# Designing a minibinder against a DUF1934 domain-containing protein

The target is a DUF1934 domain-containing protein from the Terrabacteria group.

Target sequence: MKVKFHSFIDKEHLVLEEELFYHDDYLGFKDKTNEGYIYYKKEGQTLRFKRDGNAKMNLLFDPLNPTICHYENKLGLSFDMLVKTKRLIFEDKKIIIEYDYYLDGTFQSNVKLYLIIENTLEKK

Starting binder: SKLRKLVEQLQKKYPKGFVRLKNLKELDDDDDDDDDENDELVFNDAIGAMRIRVTPSFKKKMKEQIRKILSQ

The two are predicted to dock like this:
């Protein structure tokens, strides 16, 4: 099972194509940009999205409630962001996420994320 | 002190690019100007790059954290 992950922020586009695996109750894939992993889990009508590597972040995408994300990296730089989820759509083989993030009440950017799941083998 | 100089010192010590300045080709010796809209920090640890527009309060927080890291 594979994932094709797209991230659009400002005028930049990142694509990751990786093997998708289970880790506890999360789905996970390698994040070479962070020398680590991305983990995600659907929690009802929300999505938990974690980055674990050089930077650590734990995002809760909740279309109904703004959420707080703590960013921290291995150097010890850290800060909090407010995350306002604009769209969160669960399709059969695709998750679509759009959010704005804020620092100290100031809008920073809009981000679009796509998780496209490709089965190379039948799930059982 | 100057955020730009601190970030440059941090990048020299840790060249893996955990944080960098963006869109700032201006003065090497700037006063801590009030034009924070031109200053952005890019944290390459996000998906793609996470850009943070430098506000006065964020500038102060980052200067303090960077000075602490550089003093180790």

All structures and all shifts in binding described here are computed predictions, and none has been checked by experiment.

## A46→Y, G48→P and R53→K

Changing the starting binder by A46→Y, G48→P and R53→K is predicted to be advantageous. In a binder loop, A46 only grazes target T33 and R51, whereas Y46 rests against target N34, R51, A55 and M57. G48 hardly reaches target L14, while P48 meets target I9, E12 and L14. In the binder's third strand, K53 keeps the contacts with target Q108 and adds a hydrogen bond to the backbone of target F107.

The larger loop residues probably fill unused space, and proline may stiffen the loop, though their contributions cannot be separated. This variant becomes the running best.

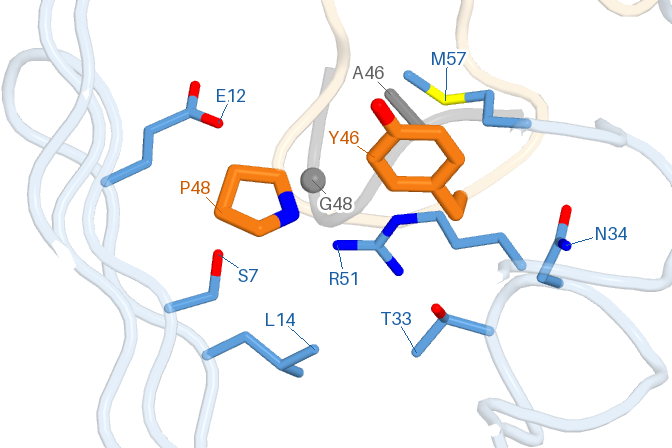
A46→Y and G48→P near target E12, L14, N34, R51 and M57, with old side chains gray, new ones orange and target residues blue. The close-ups each come from a single predicted structure, whose polar contacts are dashed; the text counts only contacts that most of the models share.

## K12→R and I47→E

The pair K12→R and I47→E is predicted to be advantageous. Position 12, in the binder's first helix, makes no lasting target contact with either residue. In the loop, E47 lies against target T33 and keeps the backbone hydrogen bond that I47 makes to it, a bond that needs no particular side chain. Binder Y46 also gains contact with T33, but so small a difference leaves the result largely unexplained. Both changes are carried forward.

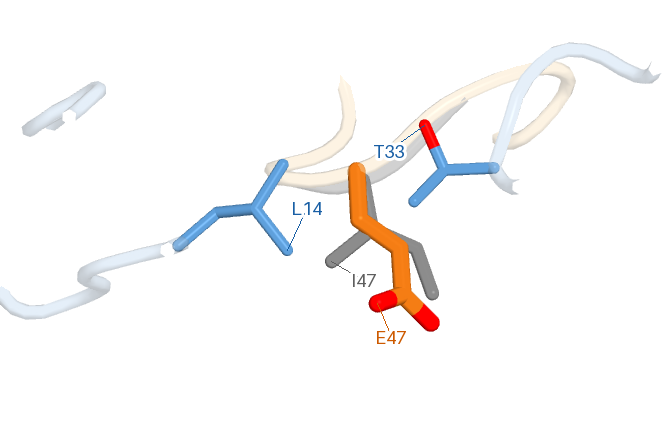
I47→E beside target L14 and T33.

## D45→M, Y46→L and K53→W

Together, D45→M, Y46→L and K53→W are predicted to be severely damaging. Loop residue D45 touches target N54 and A55 and hydrogen-bonds to target Y71. M45 gives these interactions up, although it reaches target M57 and forms a backbone hydrogen bond to target R51. L46 retains only M57 among the tyrosine's partners, and W53 loses the bond to target F107. Thinner packing along the loop is a plausible cause, and the running best stands.

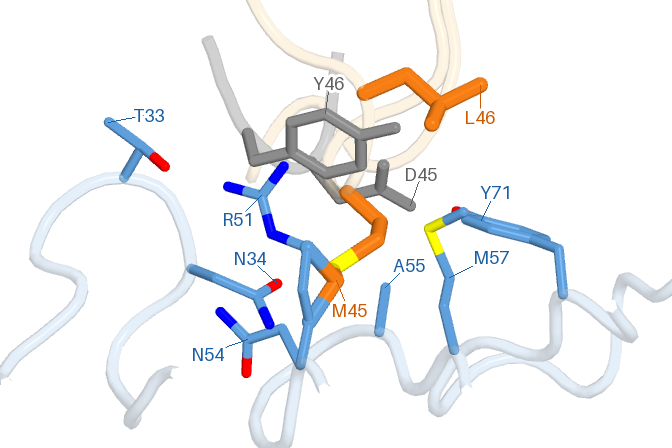
D45→M and Y46→L among target N34, R51, N54, A55, M57 and Y71.

## Y46→E and K53→R

A variant carrying Y46→E and K53→R is predicted to be highly damaging. The binder sits differently, with E46 making no stable contact and R53 only brushing target K74 instead of bonding to target F107 and Q108. Arginine bonds to Q108 in the starting design, so suspicion falls on the glutamate, which puts a charge where a ring covers nonpolar target A55 and M57. Neither change is kept.

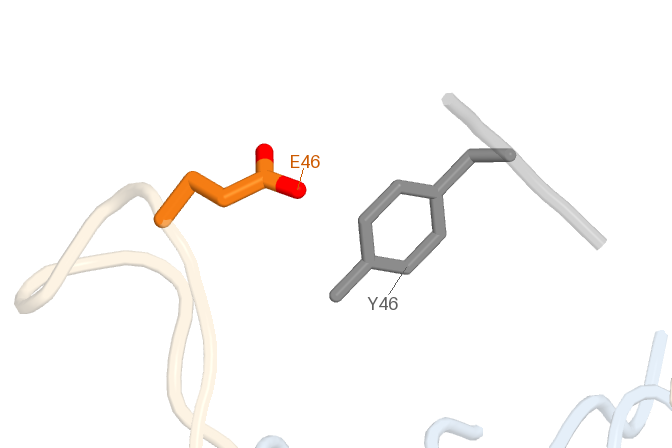
Y46→E, with no target residue near enough to be drawn.

## L10→K, P48→S and K61→L

The changes L10→K, P48→S and K61→L are predicted to be strongly damaging. In the running best, L10 of the first helix leans on target L75, and P48 covers target S7, I9, E12 and L14. K61, in the second helix, has no regular partner. The variant cannot be placed reliably on the target, so lost nonpolar packing at positions 10 and 48 is only an inferred cause. The variant is set aside.

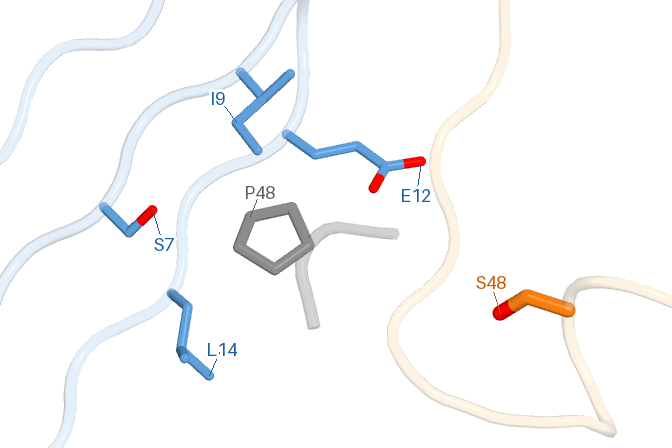
P48→S alongside target S7, I9, E12 and L14.

## R51→E, I52→R and I66→L

Combining R51→E, I52→R and I66→L is predicted to be very damaging. Binder R51, in the third strand, forms salt bridges with target D10 and E12, while I52 nestles against target F79, Y101, L103 and Q108. The variant shifts position, leaving E51 without a stable partner and R52 skimming target E35. Helix position 66 scarcely meets target L77 in either design. Repulsion from the acidic pair and a charge in a hydrophobic patch may both contribute, and the changes are dropped.

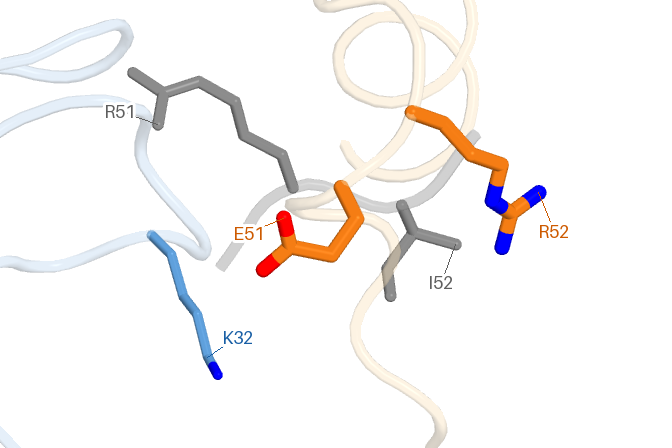
R51→E and I52→R with target K32.

## F43→L and K53→Y

F43→L with K53→Y is predicted to be severely damaging. F43, in the binder's second strand, lies against the rings of target Y71 and F79, and K53 bonds to the backbone of target F107. No dependable arrangement emerges for the variant. Leucine may cover the rings less well, and tyrosine may lack the flexible reach of lysine. The running best is unchanged.

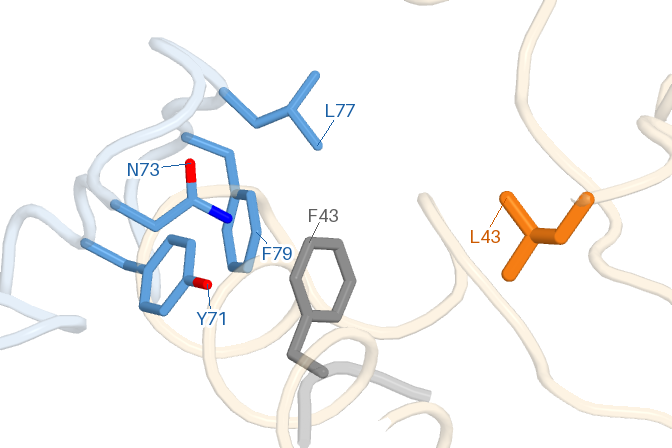
F43→L facing target Y71, N73, L77 and F79.

## Y46→F, F58→E and M62→Y

Introduced together, Y46→F, F58→E and M62→Y are predicted to be highly damaging. In the binder's second helix, F58 contacts target F79 and L103, while M62 only skirts target L77, S78 and F79. The variant's contacts are uncertain. A carboxylate facing hydrophobic side chains seems the harshest mismatch, but the missing hydroxyl at 46 or added bulk at 62 could also matter. None is retained.

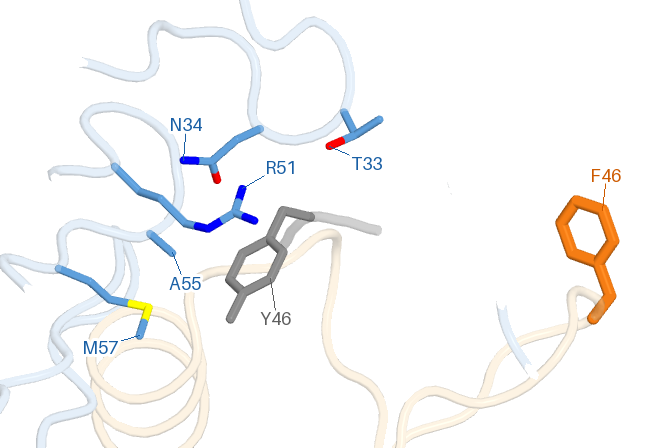
Y46→F near target T33, N34, R51, A55 and M57.

## S57→T and K61→N

The second-helix changes S57→T and K61→N are predicted to be strongly damaging. Beforehand, S57 hydrogen-bonds to target D104 and K61 has no persistent contact. Afterward, the binder has no reliable placement. Threonine keeps a hydroxyl, so the contacts do not explain so large an effect, though both new residues are relatively poor helix formers. The running best stays.

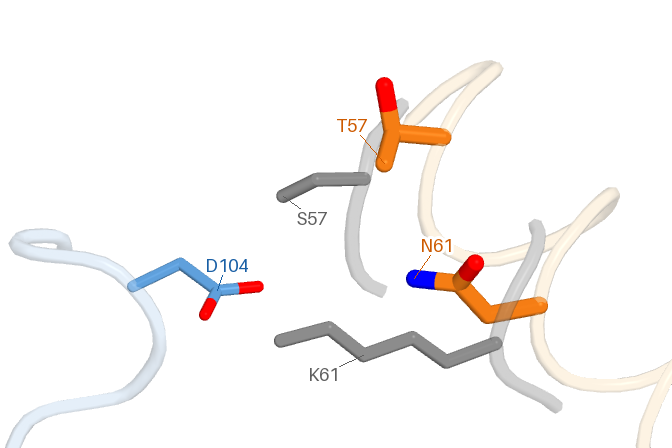
S57→T and K61→N with target D104.

## F43→I, S57→E and F58→M

The set F43→I, S57→E and F58→M is predicted to be very damaging. It removes two binder rings that touch target F79 and replaces the hydrogen-bond donor to target D104 with a like charge. Poorer packing and repulsion are reasonable inferences, although the modelled complex is too uncertain to show either. The set is discarded.

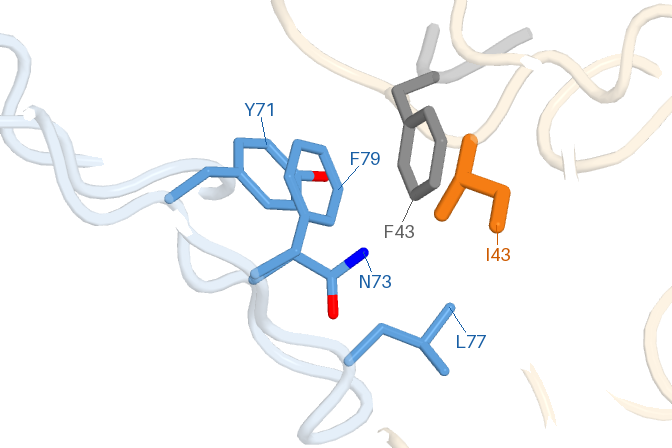
F43→I opposite target Y71, N73, L77 and F79.

## Y46→F, I52→T and K61→G

Making Y46→F, I52→T and K61→G at once is predicted to be severely damaging. The new contacts cannot be assigned with confidence. Threonine offers less nonpolar surface than I52 to target F79, Y101 and L103, and glycine may loosen the second helix. Because F46 again arrives with other changes, the value of the tyrosine hydroxyl remains unknown. The running best holds.

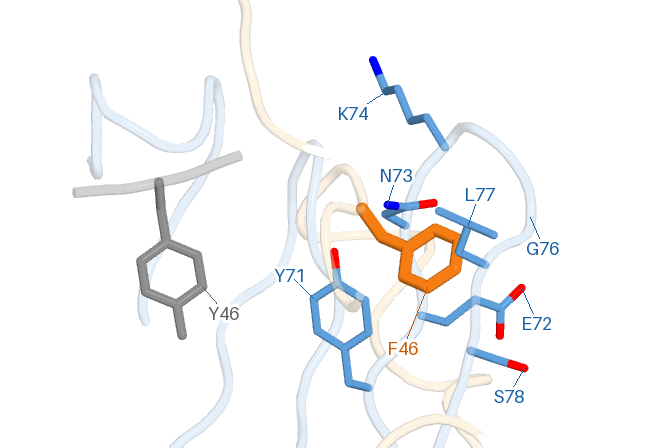
Y46→F shown with target Y71, N73, K74 and L77.

## Y46→L and F58→H

Pairing Y46→L with F58→H is predicted to be highly damaging. L46 still meets target N34, R51 and A55, but exchanges target T33 and M57 for Y71, and neighboring binder D45 loses its packing. H58 keeps target L103 but lets go of target F79. A smaller loop residue and a more polar ring probably fit these surfaces less fully. Neither goes forward.

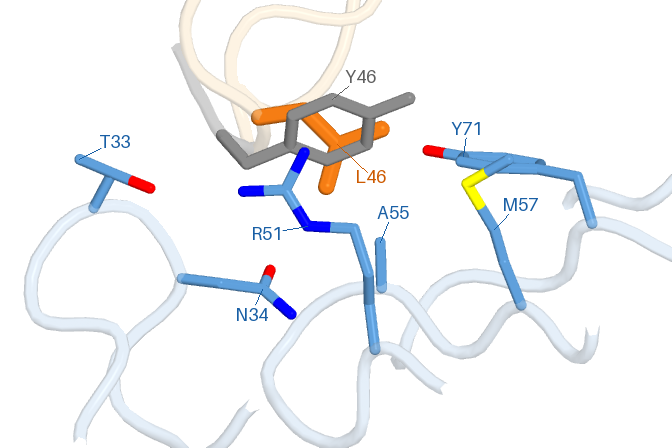
Y46→L among target T33, N34, R51, A55, M57 and Y71.

## Y46→D and I52→Q

Y46→D and I52→Q are jointly predicted to be strongly damaging. The binder adopts another position, in which neither new residue holds a target contact. Polar side chains presumably substitute poorly for the ring on target A55 and M57 and the isoleucine on target F79 and L103. The running best remains in place.

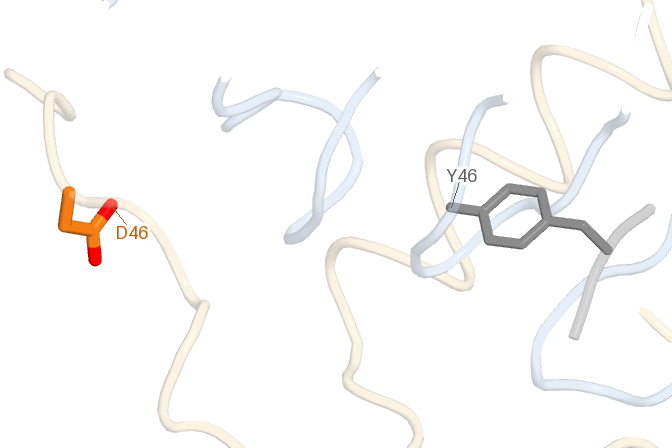
Y46→D, with no target residue within drawing range.

## D39→L and M50→L

The variant with D39→L and M50→L is predicted to be advantageous. Position 39, in the second strand, has no sustained target contact before or after. In the third strand, L50 meets the same target residues as M50: Y71, F79, M81 and Y101. Elsewhere, binder T55 and Q65 gain hydrogen bonds to target D104 and S78, respectively, while binder D45 and Y46 shed some packing.

Leucine, being less flexible than methionine, may settle into this hydrophobic site at lower cost, but neither change is tested alone. Both enter the running best.

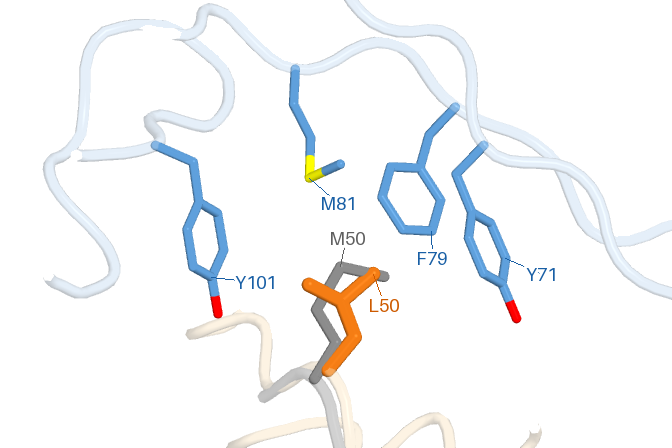
M50→L against target Y71, F79, M81 and Y101.

## K61→R and E64→S

In the second helix, K61→R and E64→S are predicted to be tolerated, with essentially no net effect. K61 only brushes target S78 and F79, whereas R61 forms a salt bridge with target D104. Position 64 has no lasting contact either way. The hydrogen bonds from binder T55 to D104 and binder Q65 to the S78 side chain disappear, perhaps offsetting the new bridge. The changes are not adopted.

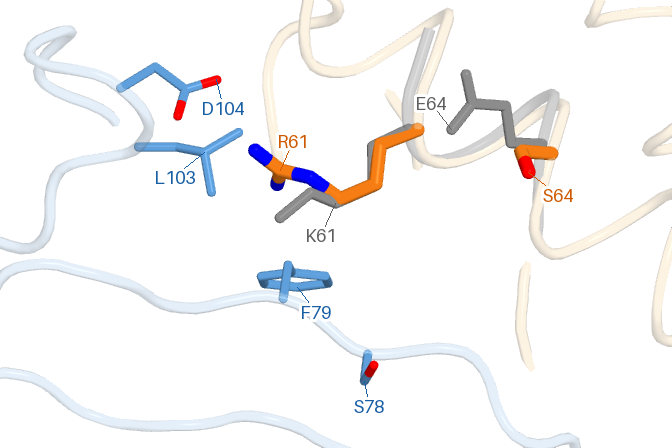
K61→R and E64→S with target S78, F79, L103 and D104.

## Y46→Q and S57→K

Y46→Q alongside S57→K is predicted to be very damaging. The variant lacks both the ring that covers target N34, R51, A55 and M57 and the serine that bonds to target D104, and its placement is unresolved. Lysine could in principle pair with D104, but it may be too long here or unable to make up for the lost ring. The running best is retained.

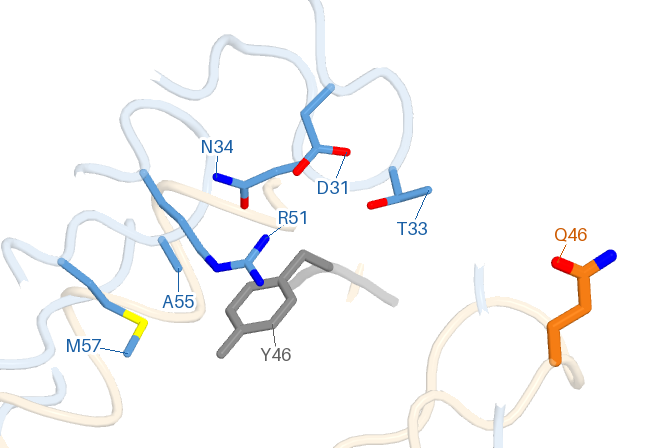
Y46→Q near target D31, T33, N34, R51, A55 and M57.

## The resulting design

The best design overall carries K12→R, D39→L, A46→Y, I47→E, G48→P, M50→L and R53→K, a combination predicted to be strongly advantageous over the start.

Final binder: SKLRKLVEQLQRKYPKGFVRLKNLKELDDDDDDDDDENLELVFNDYEPALRIKVTPSFKKKMKEQIRKILSQ

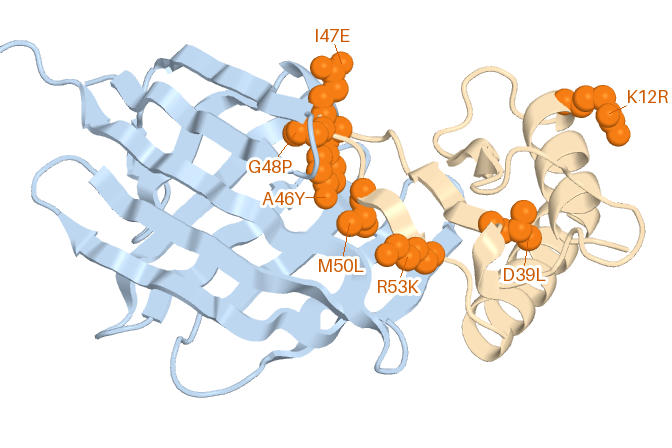
The whole final complex, with the target pale blue, the binder pale orange and side chains that differ from the start as orange spheres.

## What this target wants from a binder

The predictions favor a hydrophobic center, with aromatic F43 and F58 and aliphatic L50 and I52 of the binder covering target Y71, F79, M81, Y101 and L103. Beside it, binder L10, Y14, F18, V19 and I69 surround target L75 and L77. In the loop, they favor D45 bonding to target Y71, tyrosine at 46 across target N34, R51, A55 and M57, and proline at 48 against target I9 and L14.

The favored polar residues are arginine at binder position 51 for target D10 and E12, lysine at 53 along target Q108, and small hydroxyl side chains at 55 and 57 for target D104.

The predictions argue against charged or polar replacements in the hydrophobic center, loss of its aromatic rings or of Y46, and acidic residues facing the target's carboxylates. Because every variant combines changes, these preferences for individual positions remain inferences.